The target is a bacterial protein of the Tir chaperone family. The binding site spreads across several strands, the neighboring loops and a short stretch of helix, and the binder is a helical miniprotein of 83 residues.

Target sequence: MVNDYLRRFASASELDVSPLDEDGYAEVSRGSAKVGVNVLEEHGVLLLLSRIMDVPKEEREGFYRRLLELNFLVTSDAAFAIDRDRDAVYLRAHRRLSGLDYEEFEDLLGKVAEVADEWDDRLAELFPRD

Starting binder: SKYSEAELEEAERKIEEAAESGDEAEFAPLFVEFESQTDDPERVLRVLREAIEAIRKQDPSSPEVRSFIIPVKLMLARIRAAQ

Backbone model:
């Protein structure tokens, strides 16, 4: 059960963790970063999303290249991705709920939170919006 | 400029009709336009929750219903993540 995993994660990590709500959504905060934890029951998937920043108006090719470089070395089982409709960058990871254990849950959520916290400000400094 | 209240209400009505009819192809562009025309994320979340409810009332064993509800829940997830 994802609520059990969230409670155990909160105790172990000392991060701020909300319980799942009626949307199947919870959130974890680490520093400046917020990670949305989503239970997609119809798909049988755990989805982790953290909004990072808007895609800048200029230097877009360099920005995209940097995201790809980070995806290769830094994000592990997660990836930076662009929401085409909002032109915004999220850090995204997912897992099947079937067979998911706490160790895998803790490792994935902790990594997404760590990367999002480290890189939300760093990317904005390298590629200022305005 | 953003949509007026009357324009937002009309957009919401069209989105609800698309969800109730199971018409993902109609739903998606209507939702994208609606989302672009308001600064009120709680209003957008309400529209998505109502759409999910309408889709869930249809045949849950239908692959078409399943394939429609997944992207709608993804839309909701990314908006929650941006709050």
């Amino acid at each position: 059960m994802v609520n059990d995993y969230l409670r155990r994660f909160a105790s172990a990590s000392e991060l701020d963790v909300s319980p799942l709500d009626e949307d199947g959504y919870a959130e974890v905060s680490r520093g400046s970063a917020k990670v949305g934890v989503n239970v997609l029951e119809e798909h049988g998937v755990l989805l982790l999303l953290s909004r990072i920043m808007d895609v800048p108006k200029e230097e877009r090719e360099g920005f995209y290249r940097r995201l790809l470089e980070l995806n290769f070395l830094v994000t592990s089982d997660a990836a930076f991705a662009i929401d085409r409709d909002r032109d915004a960058v999220y850090l995204r990871a997912h897992r099947r709920l079937s067979g998911l254990d706490y160790e895998e849950f803790e490792d994935l959520l902790g990594k997404v939170a760590e990367v999002a916290d480290e890189w939300d400000d760093r990317l904005a400094e390298l590629f200022p919006r305005d | 400029s953003k949509y007026s209240e009357a324009e937002l209400e009309e957009a919401e009505r069209k989105i609800e009709e698309a969800a109730e009819s199971g018409d993902e192809a109609e739903f998606a562009p209507l939702f994208v336009e609606f989302e672009s025309q308001t600064d009120d994320p709680e209003r957008v979340l309400r529209v998505l929750r109502e759409a999910i409810e309408a889709i869930r009332k249809q045949d849950p064993s239908s692959p078409e219903v399943r394939s429609f509800i997944i992207p709608v829940k993804l839309m909701l997830a990314r908006i929650r993540a941006a709050q």

The site combines acidic residues (D21, D23, E41, E42, D83, D85), basic ones (K34, R51, R86) and hydrophobic or aromatic ones (Y25, L40, L49, Y90). Every structure and verdict here comes from computation, and no affinity is measured. Each trial makes one change to the binder's parent sequence, meaning the best design so far, and is compared with it.

Problem 1. Binder E35, in helix 2, lies against target R86 and forms a salt bridge with it. What does E35Y do?

Solution. The change is computed to be unfavorable. The model cannot place the binder reliably, so no new contacts can be described. Losing the negative charge opposite R86 is a plausible cause.

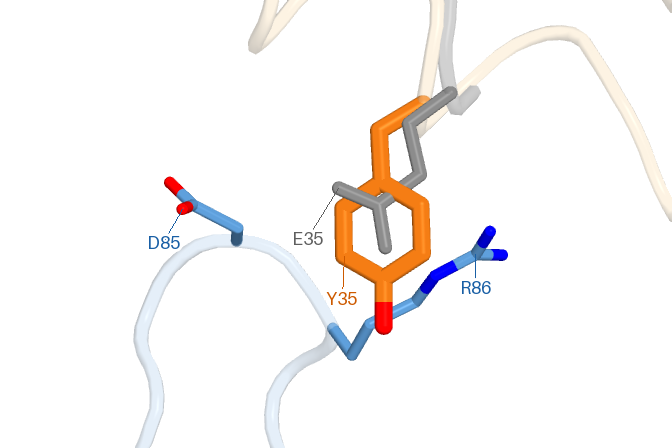
E35Y near target D85 and R86, with the old side chain gray, the new one orange and target residues blue. In every panel, a dashed line is a polar contact in that particular model; the text counts only contacts that most of the models share.

Problem 2. Binder R56, in helix 3, makes a salt bridge with target E42. How does R56Q fare?

Solution. The modelled interaction is about as strong as before. Q56 only grazes E42, while binder K73 gains close contact with that glutamate. The bridge from position 56 seems dispensable, perhaps because K73 also pairs with E42.

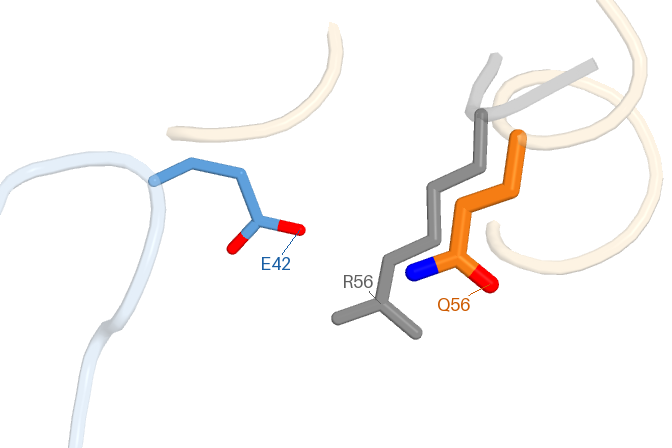
R56Q beside target E42.

Problem 3. With E35M, a flexible nonpolar side chain replaces the binder's salt bridge to target R86. What follows?

Solution. This variant is less likely to bind, by the model, and its placement is again uncertain. Methionine is much closer to glutamate in shape than tyrosine is, which points to the missing charge more than to bulk.

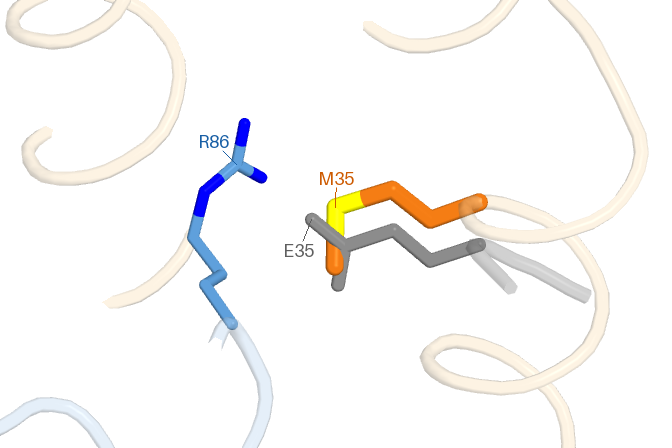
E35M beside target R86.

Problem 4. Q83, the binder's terminal residue, hydrogen-bonds through its backbone to target K34. What is the effect of Q83E?

Solution. Predicted binding is essentially unchanged, and the change is not kept. E83 just brushes K34 and forms no salt bridge, possibly because a chain end is too mobile to hold one.

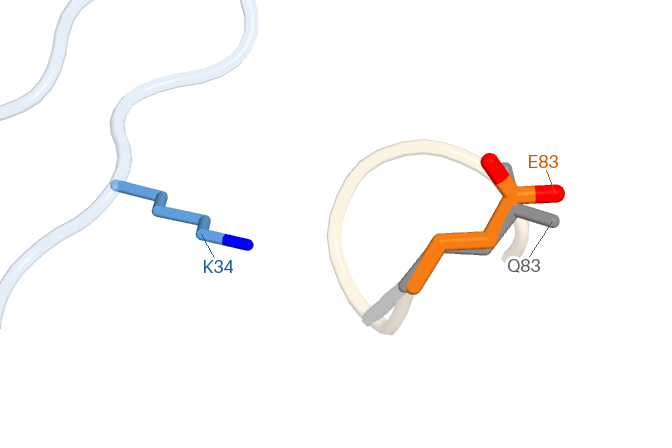
Q83E beside target K34.

Problem 5. Binder I70, in helix 4, rests against target H43. What happens with I70S?

Solution. The change is computed to be roughly neutral. S70 still contacts H43, although binder K73 loses its salt bridge to target E42. Isoleucine apparently adds little here that a small polar residue cannot supply.

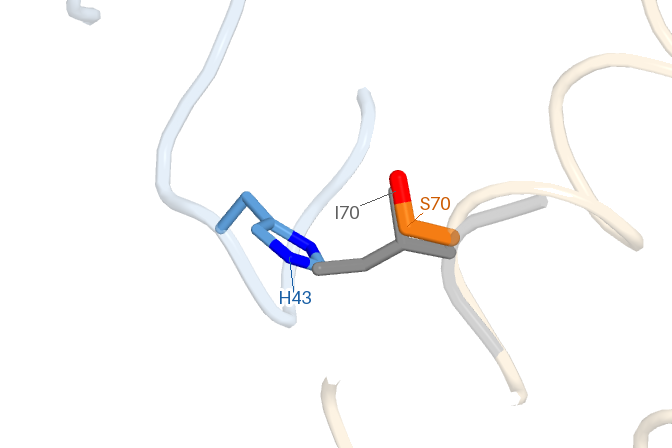
I70S beside target H43.

Problem 6. Binder P71 sits within helix 4 and has no lasting contact with the target. How does P71T compare?

Solution. It is predicted to stabilize the complex, and T71 enters the parent sequence. Threonine makes no lasting target contact either, so the contacts do not explain the gain. Proline lacks the backbone NH needed for helical hydrogen bonding, and replacing it may steady the helix that carries most of the interface.

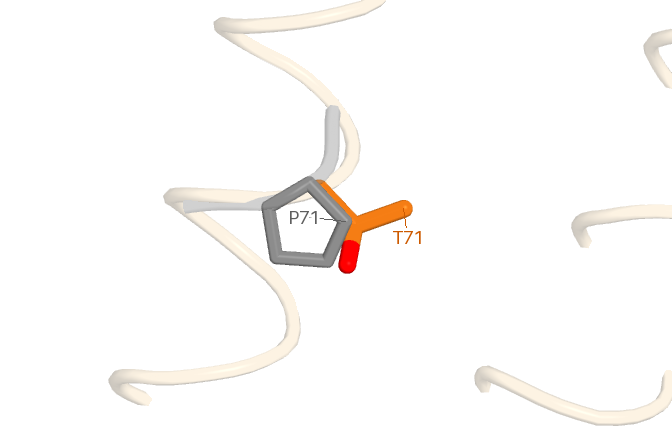
P71T, with no target residue close enough to be drawn.

Problem 7. In the parent sequence carrying T71, binder E35 still pairs with target R86. What does E35Y do in this background?

Solution. The modelled interaction gets much weaker, and no trustworthy arrangement of the complex emerges. Whatever T71 contributes, it does not appear to make up for the lost acidic side chain.

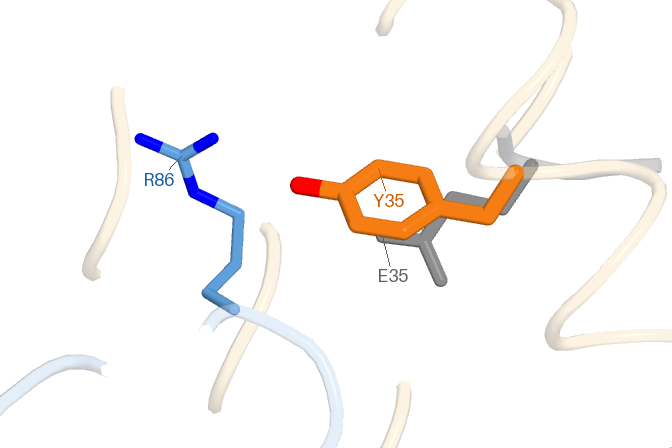
E35Y in the T71 background, beside target R86.

Problem 8. Binder R80, in helix 4, forms salt bridges with target D21 and D23. It also lies against target Y25 and hydrogen-bonds to it through its own backbone. What comes of R80Y?

Solution. The change is predicted to destabilize the complex. Y80 hydrogen-bonds to both aspartates and contacts D23 and Y25, while binder R78 loses its backbone hydrogen bond to target Y90. Neutral hydrogen bonds seem a poor substitute for a positive charge beside this acidic loop.

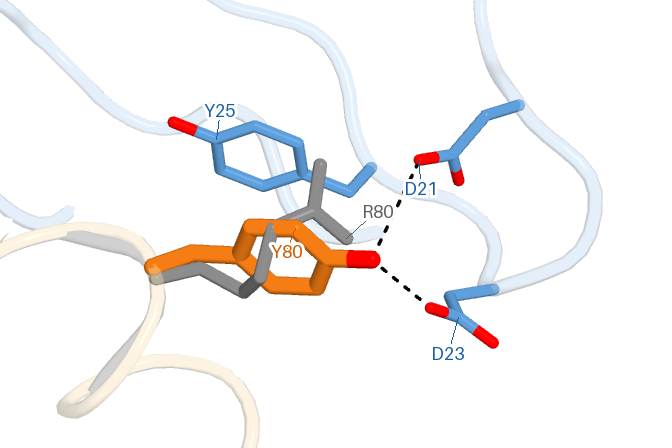
R80Y among target D21, D23 and Y25.

Problem 9. Binder L76, in helix 4, leans on target D23. How does the model judge L76K?

Solution. The variant is less likely to bind, by the model. K76 does form a salt bridge with D23, but binder R49 loses its own bridge and close contact there, and binder A77 parts from target N38. The lysine probably competes for an aspartate that already has partners.

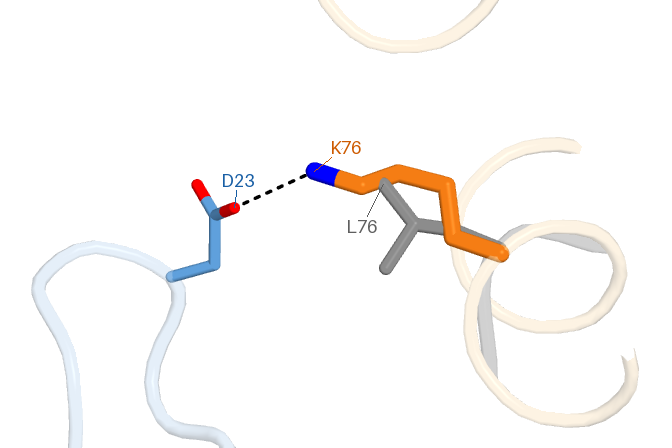
L76K beside target D23.

Problem 10. Binder A82, at the end of helix 4, makes only glancing contact with target R51 and Y90. What does A82E bring?

Solution. The modelled interaction gets weaker. E82 lies against R51, bridges to target R86 and hydrogen-bonds to Y90. Binder R78 gains contact with R86 but loses its backbone hydrogen bond to Y90. The added contacts do not explain the decline, though the larger side chain may disturb how the helix end sits.

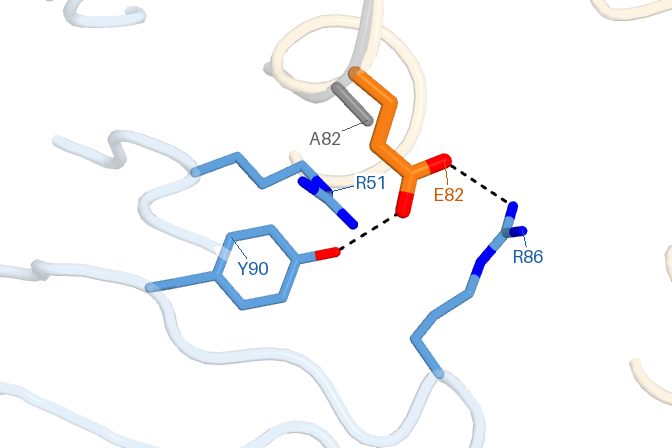
A82E among target R51, R86 and Y90.

Problem 11. E35D shortens the binder side chain that touches and pairs with target R86. What is the result?

Solution. Predicted binding holds about level, and the parent sequence keeps E35. D35 preserves the salt bridge without the close packing, and binder R78 no longer sits near the like charge of R86. Set beside tyrosine and methionine, this suggests that position 35 needs a negative charge more than a particular length.

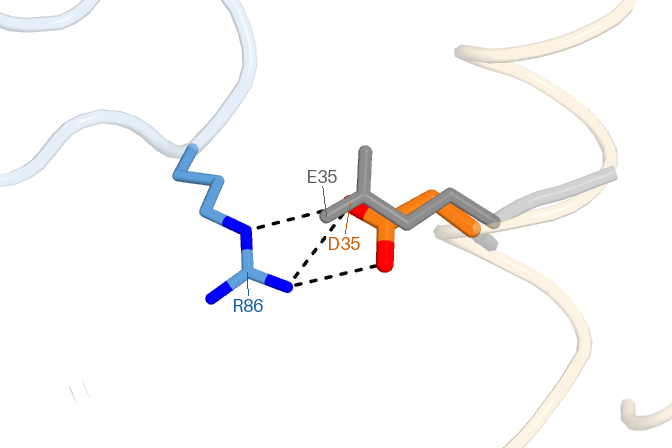
E35D beside target R86.

Problem 12. Binder R49, in helix 3, lies along target D23 and makes a salt bridge with it. How does R49G turn out?

Solution. It is computed to be unfavorable. G49 has no lasting target contact, and binder L76 loses touch with D23, although binder A82 settles against target R51. The missing charge pair is the likely cost, and glycine may also loosen the helix.

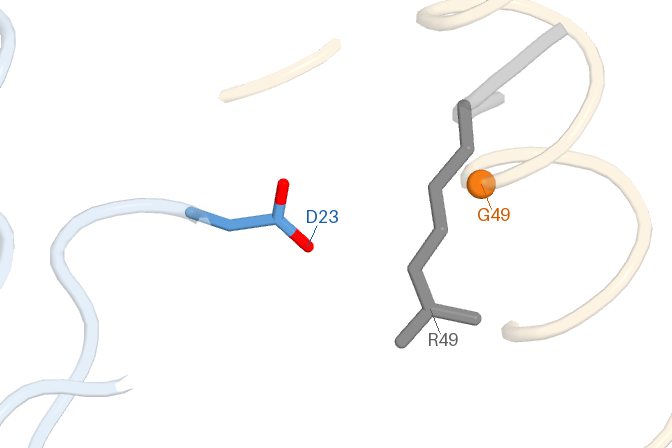
R49G near target D23.

Problem 13. Binder D40 lies in a loop and has no persistent contact with the target. Does D40N matter?

Solution. By the model, binding is about as likely as before. N40 also stays clear of the target, and binder E35 loses its close packing with target R86 while keeping the salt bridge. The charge at position 40 seems to matter little.

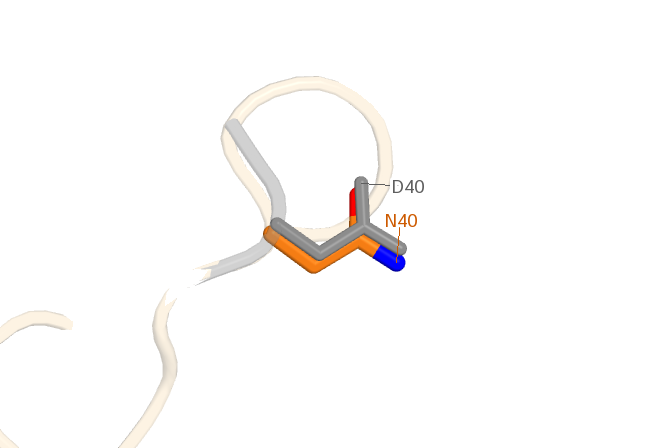
D40N, with no target residue close enough to be drawn.

Problem 14. R56Y puts an aromatic ring where the binder has a salt bridge to target E42. What is predicted?

Solution. The modelled complex is about equally stable, so R56 stays. Y56 rests against E42 and hydrogen-bonds to it. Like the glutamine variant, this suggests that position 56 does not need a positive charge.

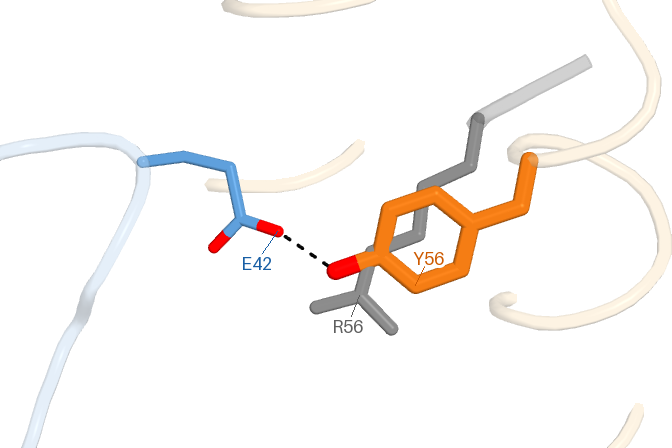
R56Y beside target E42.

Problem 15. Binder K73, in helix 4, lies against target L40 and pairs with target E42. What does K73R do?

Solution. The modelled interaction gets stronger, and R73 joins T71 in the parent sequence. Arginine keeps the L40 contact, forms salt bridges with target E41 and E42, and hydrogen-bonds to the backbone of target D23 and V39. Its broad guanidinium group can donate hydrogen bonds in several directions, which probably lets it link parts of the site that lysine cannot.

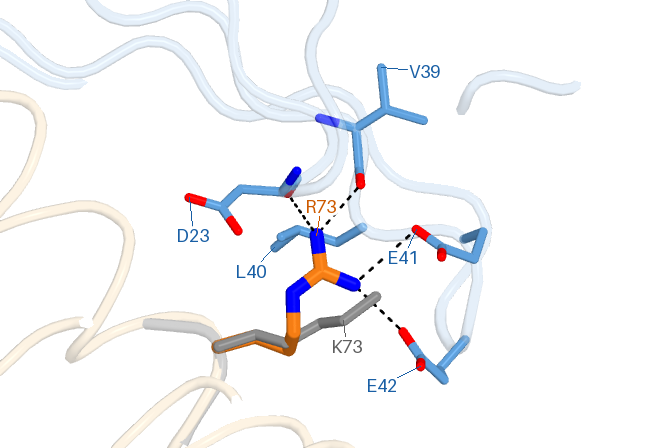
K73R among target D23, V39, L40, E41 and E42.

Problem 16. Binder R73 now engages target E41, E42 and L40, along with the backbone of D23 and V39. What follows from R73E?

Solution. The change is predicted to destabilize the complex greatly. E73 touches L40 and E42 and hydrogen-bonds to the E42 backbone, but the salt bridges and the bonds to D23 and V39 are gone. Binder L76 also parts from D23, and binder R78 stops resting against target Y90. Repulsion from the neighboring glutamates likely adds to the loss.

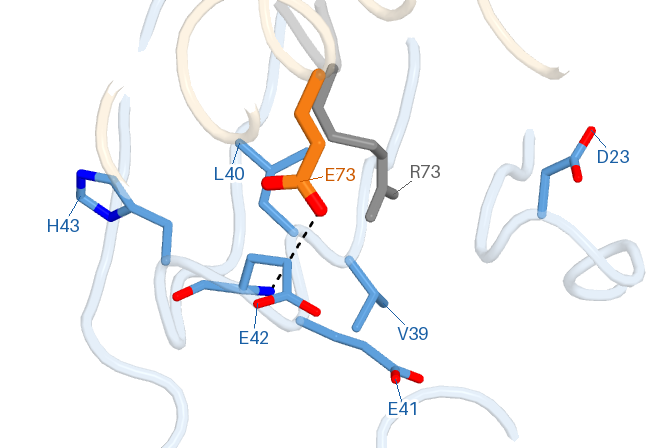
R73E among target D23, V39, L40, E41, E42 and H43.

Problem 17. Binder R49 contacts target D23 and pairs with its charge. How does R49E fare?

Solution. This variant is far less likely to bind, by the model. E49 puts a negative charge next to D23, and binder L76 loses contact with that aspartate. Binder R80 also loses its bridge to target D21 and its backbone bond to target Y25. Glycine only removes an attraction, whereas glutamate adds repulsion, which may explain the larger penalty.

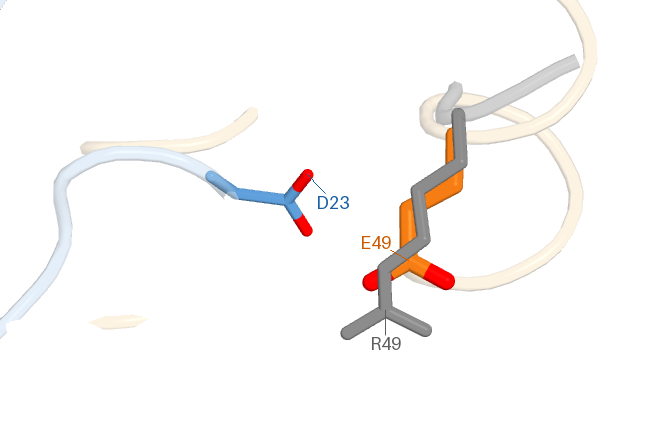
R49E near target D23.

Problem 18. The backbone of binder Q83 hydrogen-bonds to target K34. What happens when Q83N shortens the side chain?

Solution. The change is computed to make little difference and is not carried forward. N83 makes only slight contact with K34. As with glutamate here, the terminal hydrogen bond appears to be expendable.

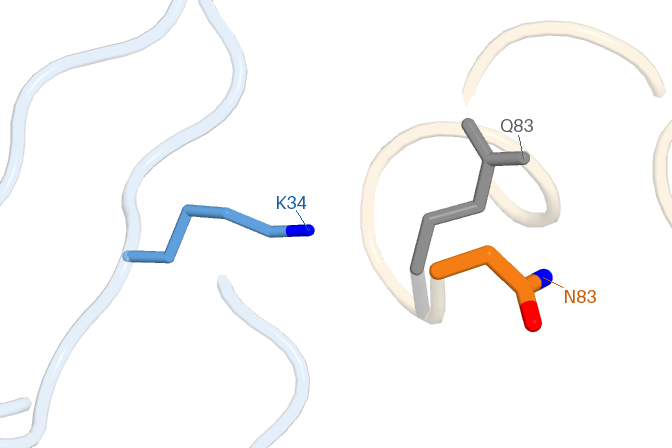
Q83N beside target K34.

Problem 19. Binder I70 sits against target H43. What is the effect of I70F?

Solution. It is computed to be favorable, and F70 enters the parent sequence. The ring contacts target L40 as well as H43. Binder R66 gains a hydrogen bond from its backbone to H43, while binder A81 loses contact with target Y90. Since serine and isoleucine perform alike, the gain probably comes from reaching nonpolar surface that neither covers.

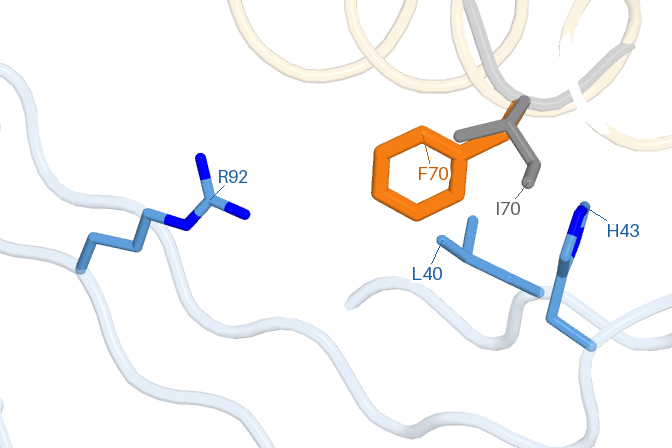
I70F near target L40, H43 and R92.

The best design overall carries I70F, P71T and K73R, all in helix 4. By the model it is far more likely to bind than the starting design, and its interface is predicted with confidence.

Final binder: SKYSEAELEEAERKIEEAAESGDEAEFAPLFVEFESQTDDPERVLRVLREAIEAIRKQDPSSPEVRSFIFTVRLMLARIRAAQ

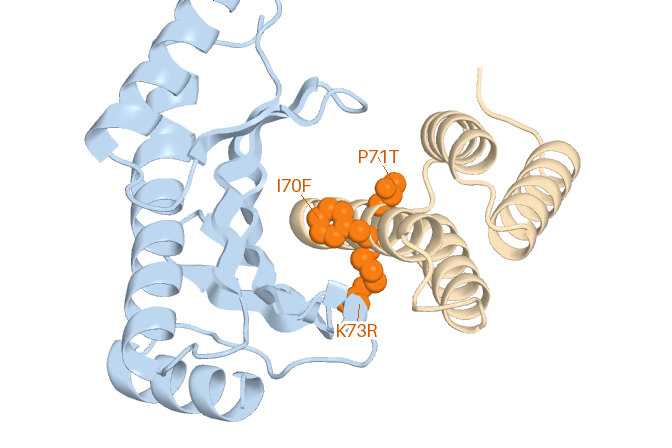
The whole final complex, with the target pale blue, the binder pale orange and the side chains that differ from the start as orange spheres.

For this target, the predictions favor a helix laid across the site with well-placed positive charges. Arginine at binder position 73 suits target E41, E42 and the nearby backbone, and arginines at 49 and 80 suit the loop bearing target D21 and D23. Binder position 35 needs an acidic side chain, glutamate or aspartate, opposite target R86. An aromatic ring at 70 is favored against target L40 and H43, and threonine is preferred to proline at 71. Binder V32, R66, I69, A77, R78 and A81 also contact the target, but their preferences are untested. Positions 40, 56 and 83 tolerate the changes tried.

The predictions argue against acidic residues at 49 or 73, glycine at 49, and uncharged replacements at 35 or 80. They also favor keeping leucine at 76 and alanine at 82, where lysine and glutamate respectively form new salt bridges yet displace existing contacts and weaken the modelled interaction.